# A minibinder for a bacterial nucleotidyltransferase domain

The starting design was a 73-residue minibinder that laid its first helix and a later loop against a mostly helical face of its target, a bacterial polymerase beta nucleotidyltransferase domain-containing protein. All structures and outcomes described here were computed, not measured in a laboratory.

Target sequence: MKLGFKSIQEILSKHPQVLFSYLFGSFAKGKTHAASDLDIGVYVSENNEVKREALLDSIYNDLVKSKLPASLDLVDLRKLPSHVSYEIVAKGQILMCRDEKERIEFSCRVLREYFDMEYYRQRYYKKMMDRIEGGRFGHL

Starting binder: MEEFDREHLVRRAKAMLKLAERDFGVDVDEDAEELAERVLRIFPGSASPLPGVTEEELMEAFREAIKEVLEEQ

Predicted complex (target, then binder):
Amino acid sequence: MKLGFKSIQEILSKHPQVLFSYLFGSFAKGKTHAASDLDIGVYVSENNEVKREALLDSIYNDLVKSKLPASLDLVDLRKLPSHVSYEIVAKGQILMCRDEKERIEFSCRVLREYFDMEYYRQRYYKKMMDRIEGGRFGHL
Amino acid sequence: MEEFDREHLVRRAKAMLKLAERDFGVDVDEDAEELAERVLRIFPGSASPLPGVTEEELMEAFREAIKEVLEEQ
């Protein structure tokens, strides 16, 4: 929603430690239904996990006061599994960015981690499937 | 190079190209060498986890990925 995103962008921009943010999930894909969550990821400059958690709580509270189109799911982009991070980067939409260098470095790390894991996982599955098929045909 | 490894490189290159186009303002065109060099500058170290992949093998994966992206339009 253009109006709802503008308000979200403005609120996120008022938090100086938010370096960039993504909209992801059904809202980023335009495939929402009545039970859809509003999925927002934020990357904050704070390195201490406890302080980062408190900062996310503050951001969450400011966002929910702004009359959102759905239930908010706010996630820390620095604490996600590689598959989730890749989905956000590849299929999400940038909501705001004040540090392009850090966003590029984040995107690089996400791509590397995802495709490295994907390669080794798919290689393992291929080896496992070859053993199953070889067992069917291998009577030697 | 095994076909499994080549297919992985192509998928990886294609993902890099699409992200560069969408988020970094890169125009995907038929100048494959210049485009691949630019994309690899955006995503350094993301090209391949595979031992022994040559620059030429990687460039060929990018050429195939570029062709696929252009065909999808």
């Amino acid at each position: 929603m253009k109006l709802g995103f503008k308000s979200i962008q403005e609120i996120l921009s008022k938090h100086p430690q938010v370096l960039f943010s993504y909209l992801f999930g059904s809202f980023a894909k335009g495939k929402t239904h009545a039970a859809s969550d509003l999925d927002i990821g934020v990357y904050v400059s704070e390195n201490n996990e406890v302080k980062r958690e408190a900062l996310l709580d503050s951001i969450y509270n400011d966002l929910v006061k702004s009359k959102l189109p759905a239930s908010l799911d706010l996630v820390d982009l620095r604490k996600l599994p590689s598959h989730v991070s890749y989905e956000i980067v590849a299929k999400g939409q940038i909501l705001m960015c004040r540090d392009e260098k850090e966003r590029i470095e984040f995107s690089c790390r996400v791509l590397r981690e995802y495709f490295d894991m994907e390669y080794y996982r798919q290689r393992y599955y291929k080896k496992m499937m070859d053993r199953i098929e070889g067992g069917r045909f291998g009577h030697l | 190079m095994e076909e499994f490894d080549r297919e992985h490189l192509v998928r990886r290159a294609k993902a890099m190209l699409k992200l560069a186009e969408r988020d970094f303002g890169v125009d995907v065109d038929e100048d494959a060498e210049e485009l691949a060099e630019r994309v690899l500058r955006i995503f350094p170290g993301s090209a391949s986890p595979l031992p022994g992949v040559t620059e030429e093998e990687l460039m060929e994966a990018f050429r195939e990925a570029i062709k696929e992206v252009l065909e999808e339009q």

The binder's first helix ran from target Y119 and R123, across F115, to V89 and I104. Salt bridges flanked its nonpolar contacts. In the loop, binder F43 rested on target C108 and L111, and L50 on Y119. Each round mutated the template, the best design up to that point, and was judged against it.

## The first helix and its neighbouring loop

Round 1 made L19Y and R22G. Binder L19 had nestled against target V89 and L111, while R22 hydrogen-bonded to the backbone of target V89, A90 and G92. With these mutations, recognition of the target was predicted to deteriorate sharply. No reliable pose emerged. Tyrosine may have crowded the leucine's site, while glycine could not replace arginine's side-chain bonds and tends to loosen helices.

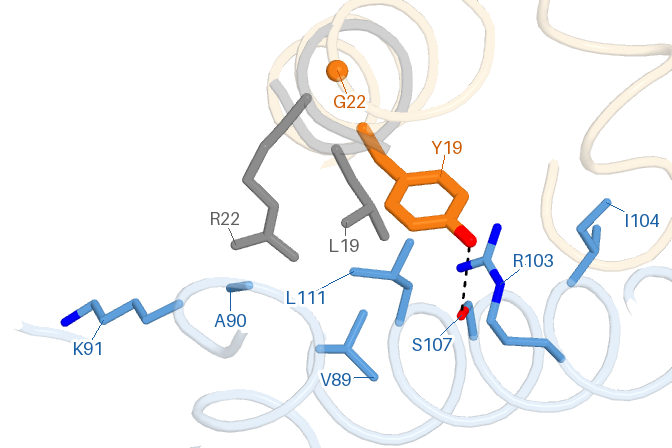
L19Y and R22G near target V89, A90 and L111, with old side chains gray, new ones orange and target residues blue. These views use one predicted model apiece and draw its polar contacts as dashes; only those that persist from model to model count as bonds in the text.

Round 2 paired F4W with P49V. Binder F4 had lain against target Y119, Q122, R123 and K126, and P49 against D116. The variant's predicted binding fell short of the template's. W4 lost target Q122, V49 only grazed D116, and binder D5 and S46 lost their hydrogen bonds. Binder E2 switched from target R123 to K126. The larger ring or a looser loop may have disturbed the fit.

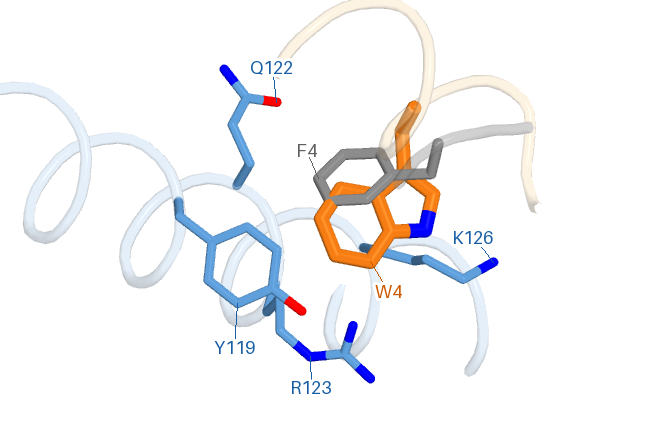
F4W beside target Y119, Q122, R123 and K126.

Round 3 introduced R11N and R12A. These arginines had formed salt bridges with target E118 and D116, respectively, and R12 also leaned on F115. Under these mutations, the modelled interaction was strongly disfavoured. The binder shifted, bringing H8 and A12 against target Y114 and pulling E2 and F4 off R123. Short, neutral side chains probably could not hold the helix along this acidic edge.

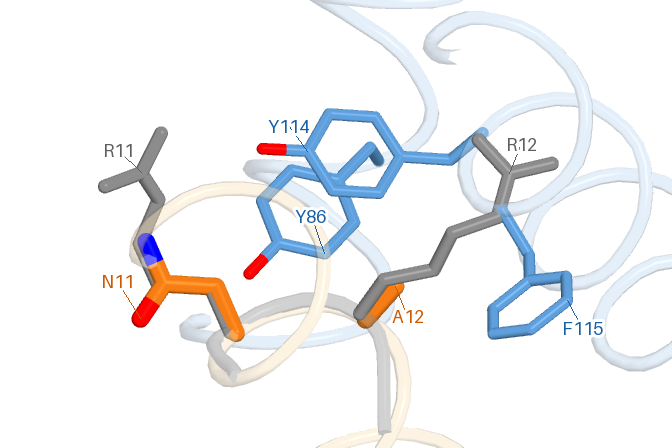
R11N and R12A near target Y86, Y114 and F115, with the old binder laid onto the new pose.

Round 4 combined D5S and P44Y. Binder D5 had hydrogen-bonded to target Y119 and paired with R123, whereas P44 only brushed C108 and R112. The model said the interface remained about as strong. In a shifted pose, S5 had no lasting partner and F4 lost part of its site, but Y44 lay against target R112 and binder M16 reached L111. Gains and losses may have cancelled.

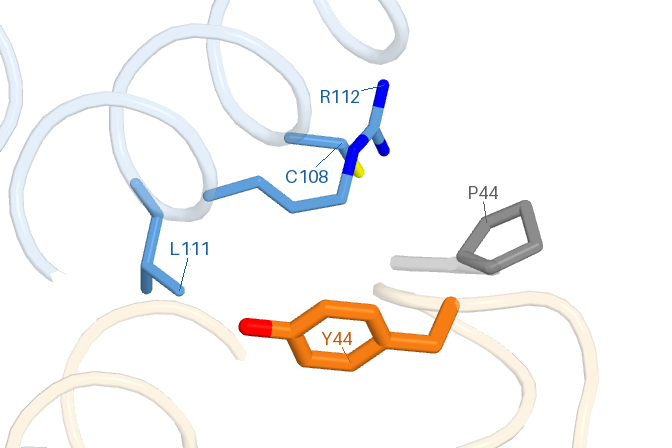
P44Y beside target C108, L111 and R112.

Round 5 made L19E and L50I, replacing the leucines that touched target V89 and L111, and target Y119, respectively. According to the structural model, binding decreased greatly. The binder could not be placed with confidence. Burying a charge among nonpolar groups is costly, which made L19E the likelier cause, although L50I was not tested alone.

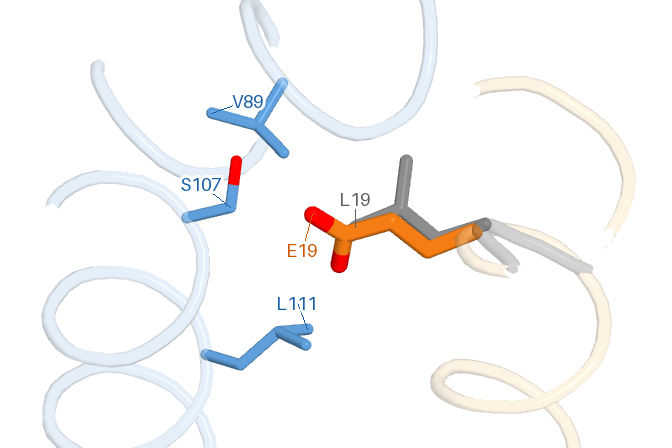
L19E near target V89, S107 and L111, with the variant laid onto the earlier design's pose.

Round 6 tried R11Q and D23P, at residues that had formed salt bridges with target E118 and R103, respectively. In this variant, predicted recognition was poorer. Both bridges disappeared, and the new side chains made only glancing contacts. Proline lacks a backbone amide hydrogen, so it may also have distorted the end of the helix.

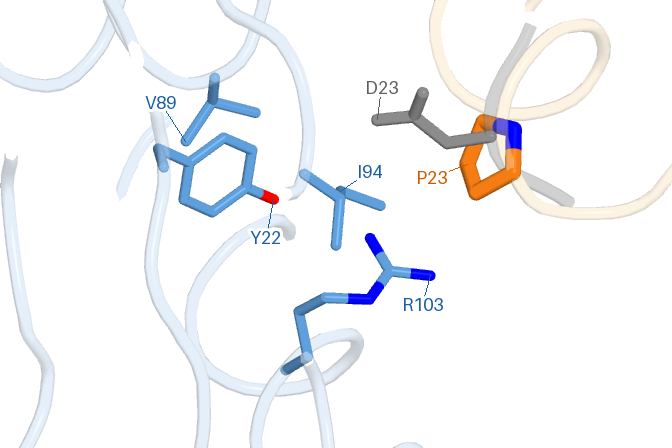
D23P near target V89, I94 and R103.

Round 7 made E2N and R11N, where the binder had paired with target R123 and E118. With these mutations, recognition was expected to continue essentially unaltered. Both salt bridges were lost, as was that between binder D5 and target R123. These pairs seemed dispensable, perhaps because water competes for exposed charges. Since R11N was tolerated here, suspicion for round 3 fell on R12A or the combination.

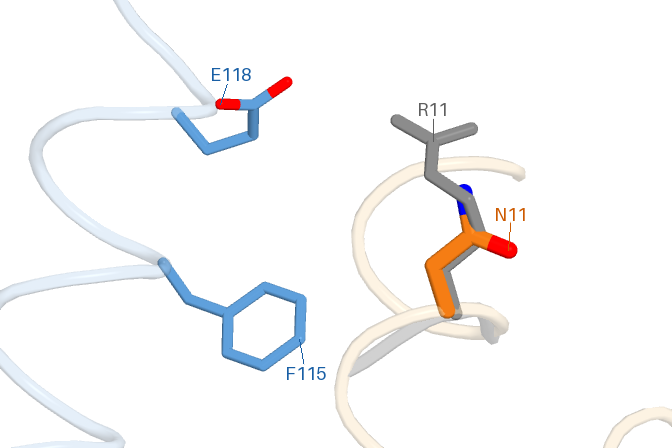
R11N near target F115 and E118.

## Around target R112 and D116

Round 8 introduced S46A and P49R. Binder S46 had hydrogen-bonded to the backbone of target C108, and P49 had rested against D116. The variant's predicted binding surpassed the template's, and it became the new template. A46 settled against target L111, while R49 lay along R112 and formed a salt bridge with D116. A methyl group suited the leucine and a positive charge suited the aspartate, so either could have helped.

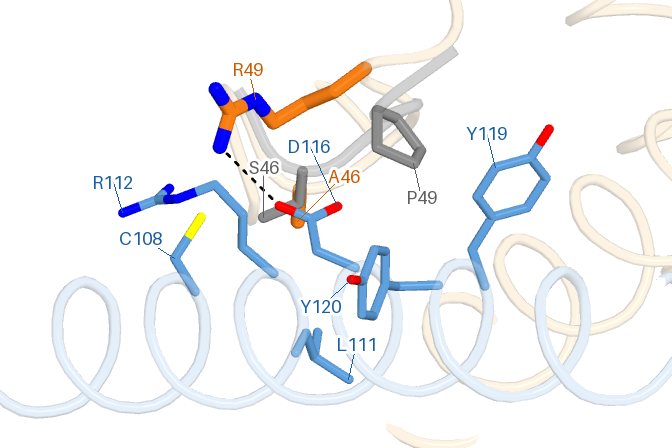
S46A and P49R near target C108, L111, R112 and D116.

Round 9 made R11K and R49E, replacing the partners of target E118 and D116. Under these mutations, the modelled interaction was largely unaffected. K11 merely skimmed target F115, while E49 stayed against R112 and D116 despite sharing the aspartate's charge. The nearby positive R112 may have softened the repulsion, and the new salt bridge appeared not to be essential.

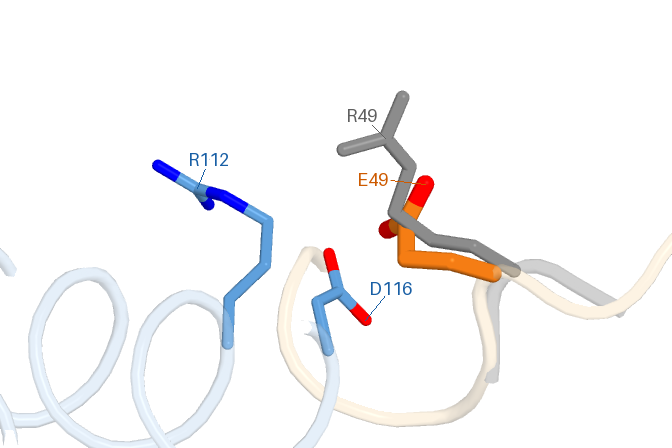
R49E beside target R112 and D116.

Round 10 paired E2Y with G45D. Binder E2 had bridged to target R123, and G45 had grazed R112. The model said the interface was much weakened. Y2 found no stable partner, and D45 still only grazed target R112. Binder F4 lost target K126, and binder H8 lost a hydrogen bond it made to E118 in the template. With E2's bridge dispensable in round 7, the contacts did not readily explain so large a drop.

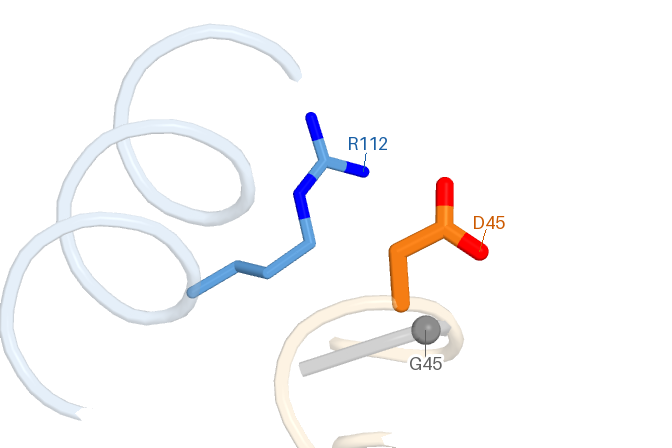
G45D near target R112.

Round 11 combined P44Y and R49E. Binder P44 had lightly touched target C108, while R49 engaged R112 and D116. According to the structural model, binding decreased steeply. Y44 again met target R112, but E49 left the surface, and binder F4 and H8 lost contacts with Y119 and E118, respectively. Each mutation had been tolerated in another pairing, so together they may have overstrained the loop.

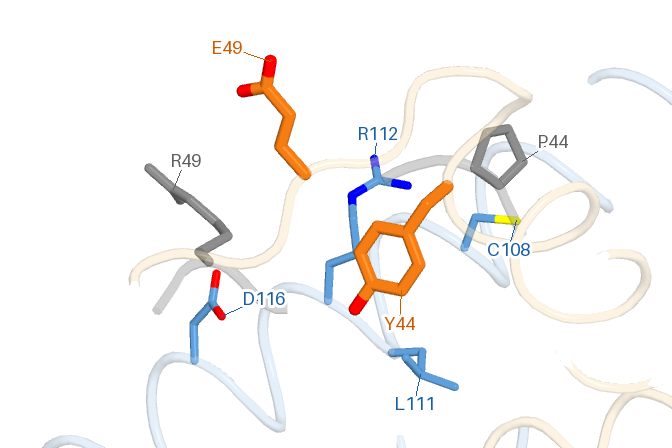
P44Y and R49E near target C108, R112 and D116.

Round 12 made F4L and A15E. Binder F4 had spanned target Y119, Q122, R123 and K126, and A15 had sat against Y86 and F115. In this variant, predicted recognition was far poorer. L4 no longer reached target Y119. E15 hydrogen-bonded to target Y86, but that probably did not repay the cost of pressing a charge against F115. Either mutation could have been responsible.

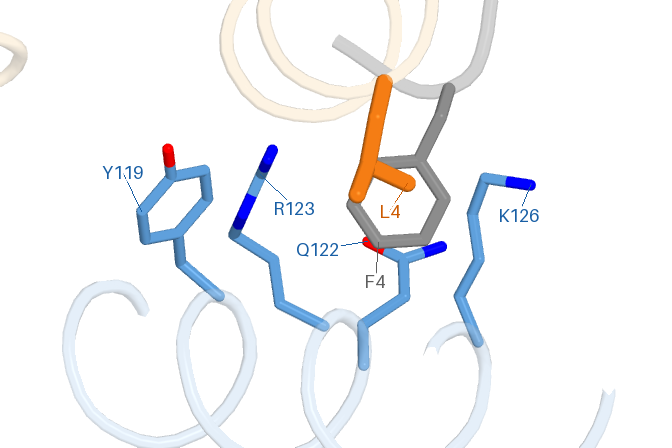
F4L beside target Y119, Q122, R123 and K126.

Round 13 introduced R12T and R49E. Both arginines had paired with target D116, with R12 also covering F115 and R49 touching R112. With these mutations, recognition was predicted to deteriorate severely. T12 hardly reached target F115, E49 sat near the like-charged D116, and binder H8 and R11 both let go of E118. The contrast with round 9 suggested that R12 was the more important partner for target D116.

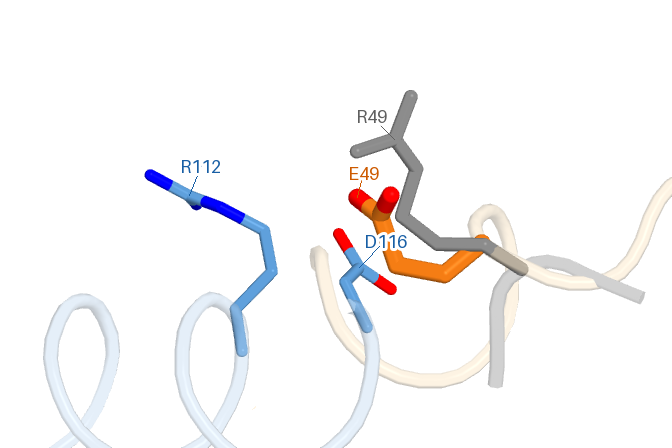
R49E near target R112 and D116.

## The helix ends and the loop's edge

Round 14 made F24I and G45D. Binder F24 had lain against target R103 and I104, and G45 had brushed R112. The variant's predicted binding exceeded the template's, so both mutations were carried forward. I24 kept only target I104, while D45 lightly touched C108 and R112. No substantial new contact explained the gain, though a compact aliphatic side chain may have fitted target I104 better. G45D was evidently not harmful in every setting.

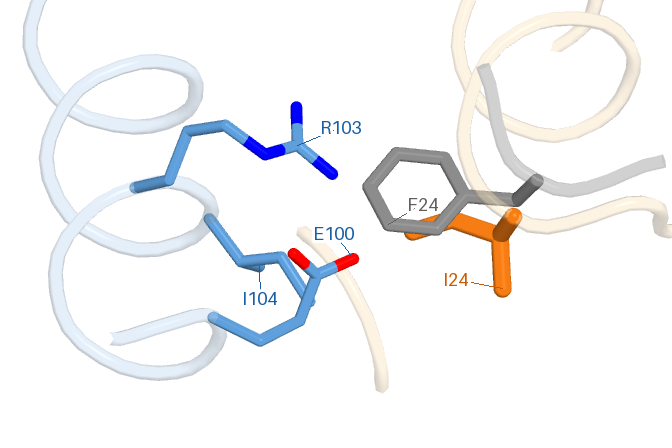
F24I near target E100, R103 and I104.

Round 15 paired R12H with S48D. Binder R12 had engaged target F115 and D116, while S48 skimmed R112 and D116. Under these mutations, the modelled interaction was heavily disfavoured. H12 retained target F115 but not the salt bridge, and D48 made no lasting contact. Binder A46 left target L111, and H8 and R11 traded E118 for other partners. Removing a positive charge and adding a negative one probably suited this acidic region poorly.

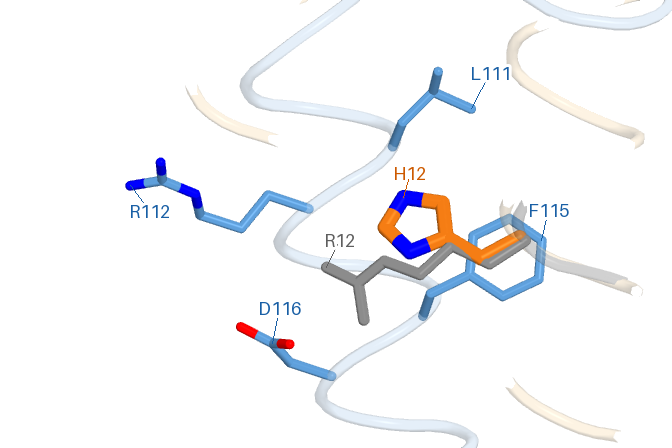
R12H near target F115 and D116.

Round 16 tried D5H and the reversion D45G. Binder D5 had bonded to target Y119 and R123, while D45 grazed C108 and R112. The model said the interface was weakened. H5 only brushed target Y119, and G45 kept the same faint contacts. Histidine may have fitted poorly here, since losing the aspartate's bonds had been tolerated in round 4.

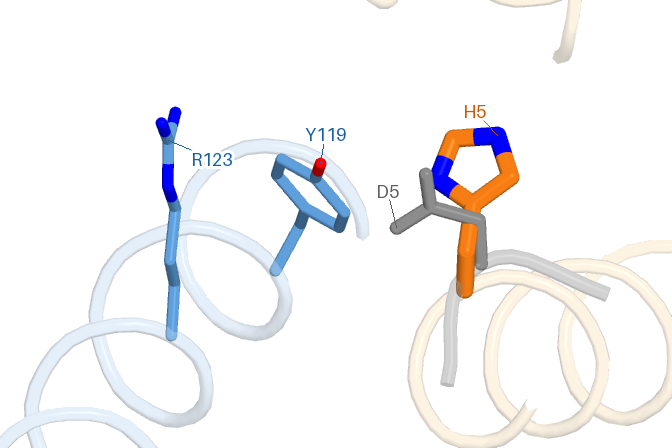
D5H near target Y119 and R123.

Round 17 made R11L and I24Y. Binder R11 had paired with target E118, and I24 had rested on I104. According to the structural model, binding decreased. Y24 gained a hydrogen bond to target R103, but L11 scarcely touched F115, and binder H8 and position 11 both lost E118. Tyrosine's bulk or an exposed leucine may have outweighed the added bond.

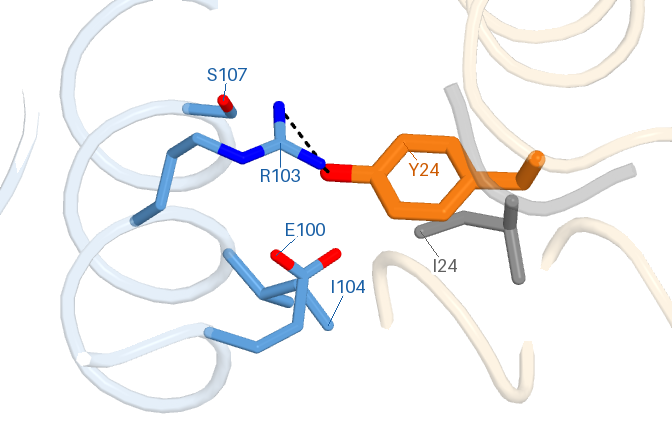
I24Y near target R103 and I104.

Round 18 combined D29N and D45G. Binder D29 had no persistent target contact, and D45 had only grazed C108 and R112. In this variant, predicted recognition was better, and it became the template. N29 remained out of contact and G45 brushed target R112, so the contacts offered no explanation. Reducing the binder's negative charge might have helped. The result also pointed toward D5H as the liability in round 16.

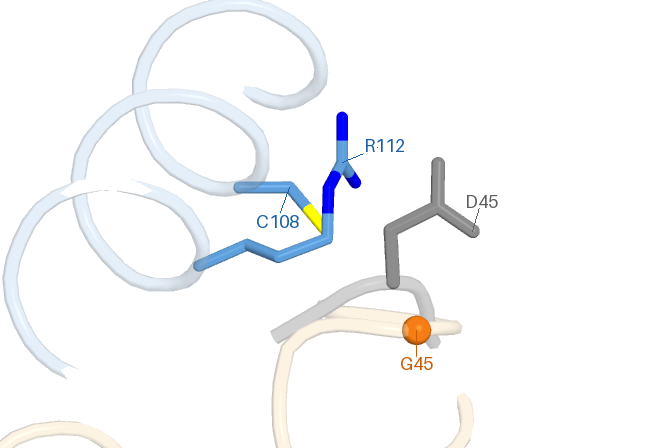
D45G near target C108 and R112.

Round 19 introduced F4S and R12P. Binder F4 had covered the site around target Y119, and R12 had held F115 and D116. With these mutations, recognition was predicted to deteriorate drastically. The model found no dependable pose. Serine removed a broad aromatic surface, while proline removed a positive charge and probably disrupted the helix.

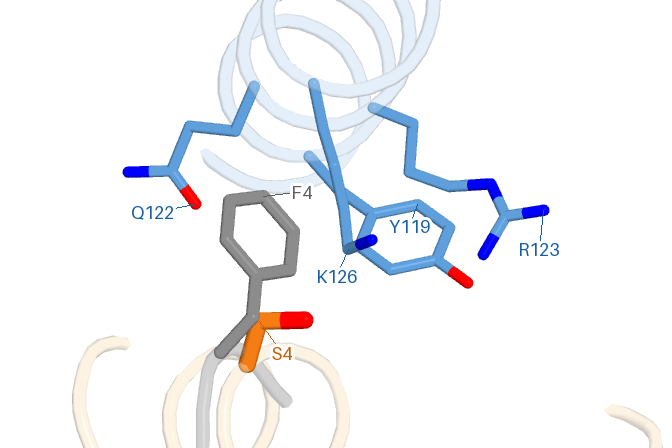
F4S beside target Y119, Q122, R123 and K126.

## What the target favors

The best design came from round 18 and differed from the start by F24I, D29N, S46A and P49R. Its predicted binding was far better than the starting design's, and its interface was modelled with confidence.

Final binder: MEEFDREHLVRRAKAMLKLAERDIGVDVNEDAEELAERVLRIFPGAASRLPGVTEEELMEAFREAIKEVLEEQ

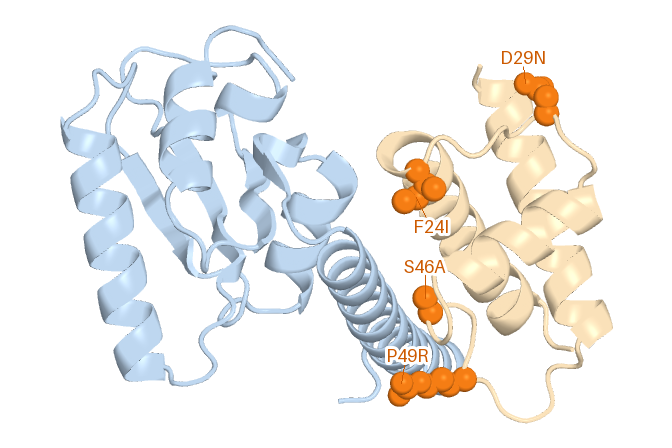
The final complex, with the target pale blue, the binder pale orange and side chains that differ from the start shown as orange spheres.

Because mutations came in pairs, individual preferences remained inferences. The predictions favored keeping binder F4 against target Y119 through K126, R12 across F115 and D116, and L19 against V89 and L111, since every variant that replaced one of them lost ground. They also favored a small A15 beside target F115, R22 at the backbone of V89, A90 and G92, and acidic D5 and D23 facing R123 and R103. Binder H8 and F43, never mutated, supplied further ring contacts, and L50 stayed against target Y119.

The improved designs carried nonpolar I24 against target I104 and A46 against L111. R49 arrived with A46, but its salt bridge was not among the final design's contacts. The bridges from binder E2 and R11 seemed negotiable, and position 45 showed no consistent preference. The predictions argued against prolines in the first helix, charges at nonpolar contacts, larger rings at positions 4 and 24, and above all acidic residues near target D116 once binder R12 was gone.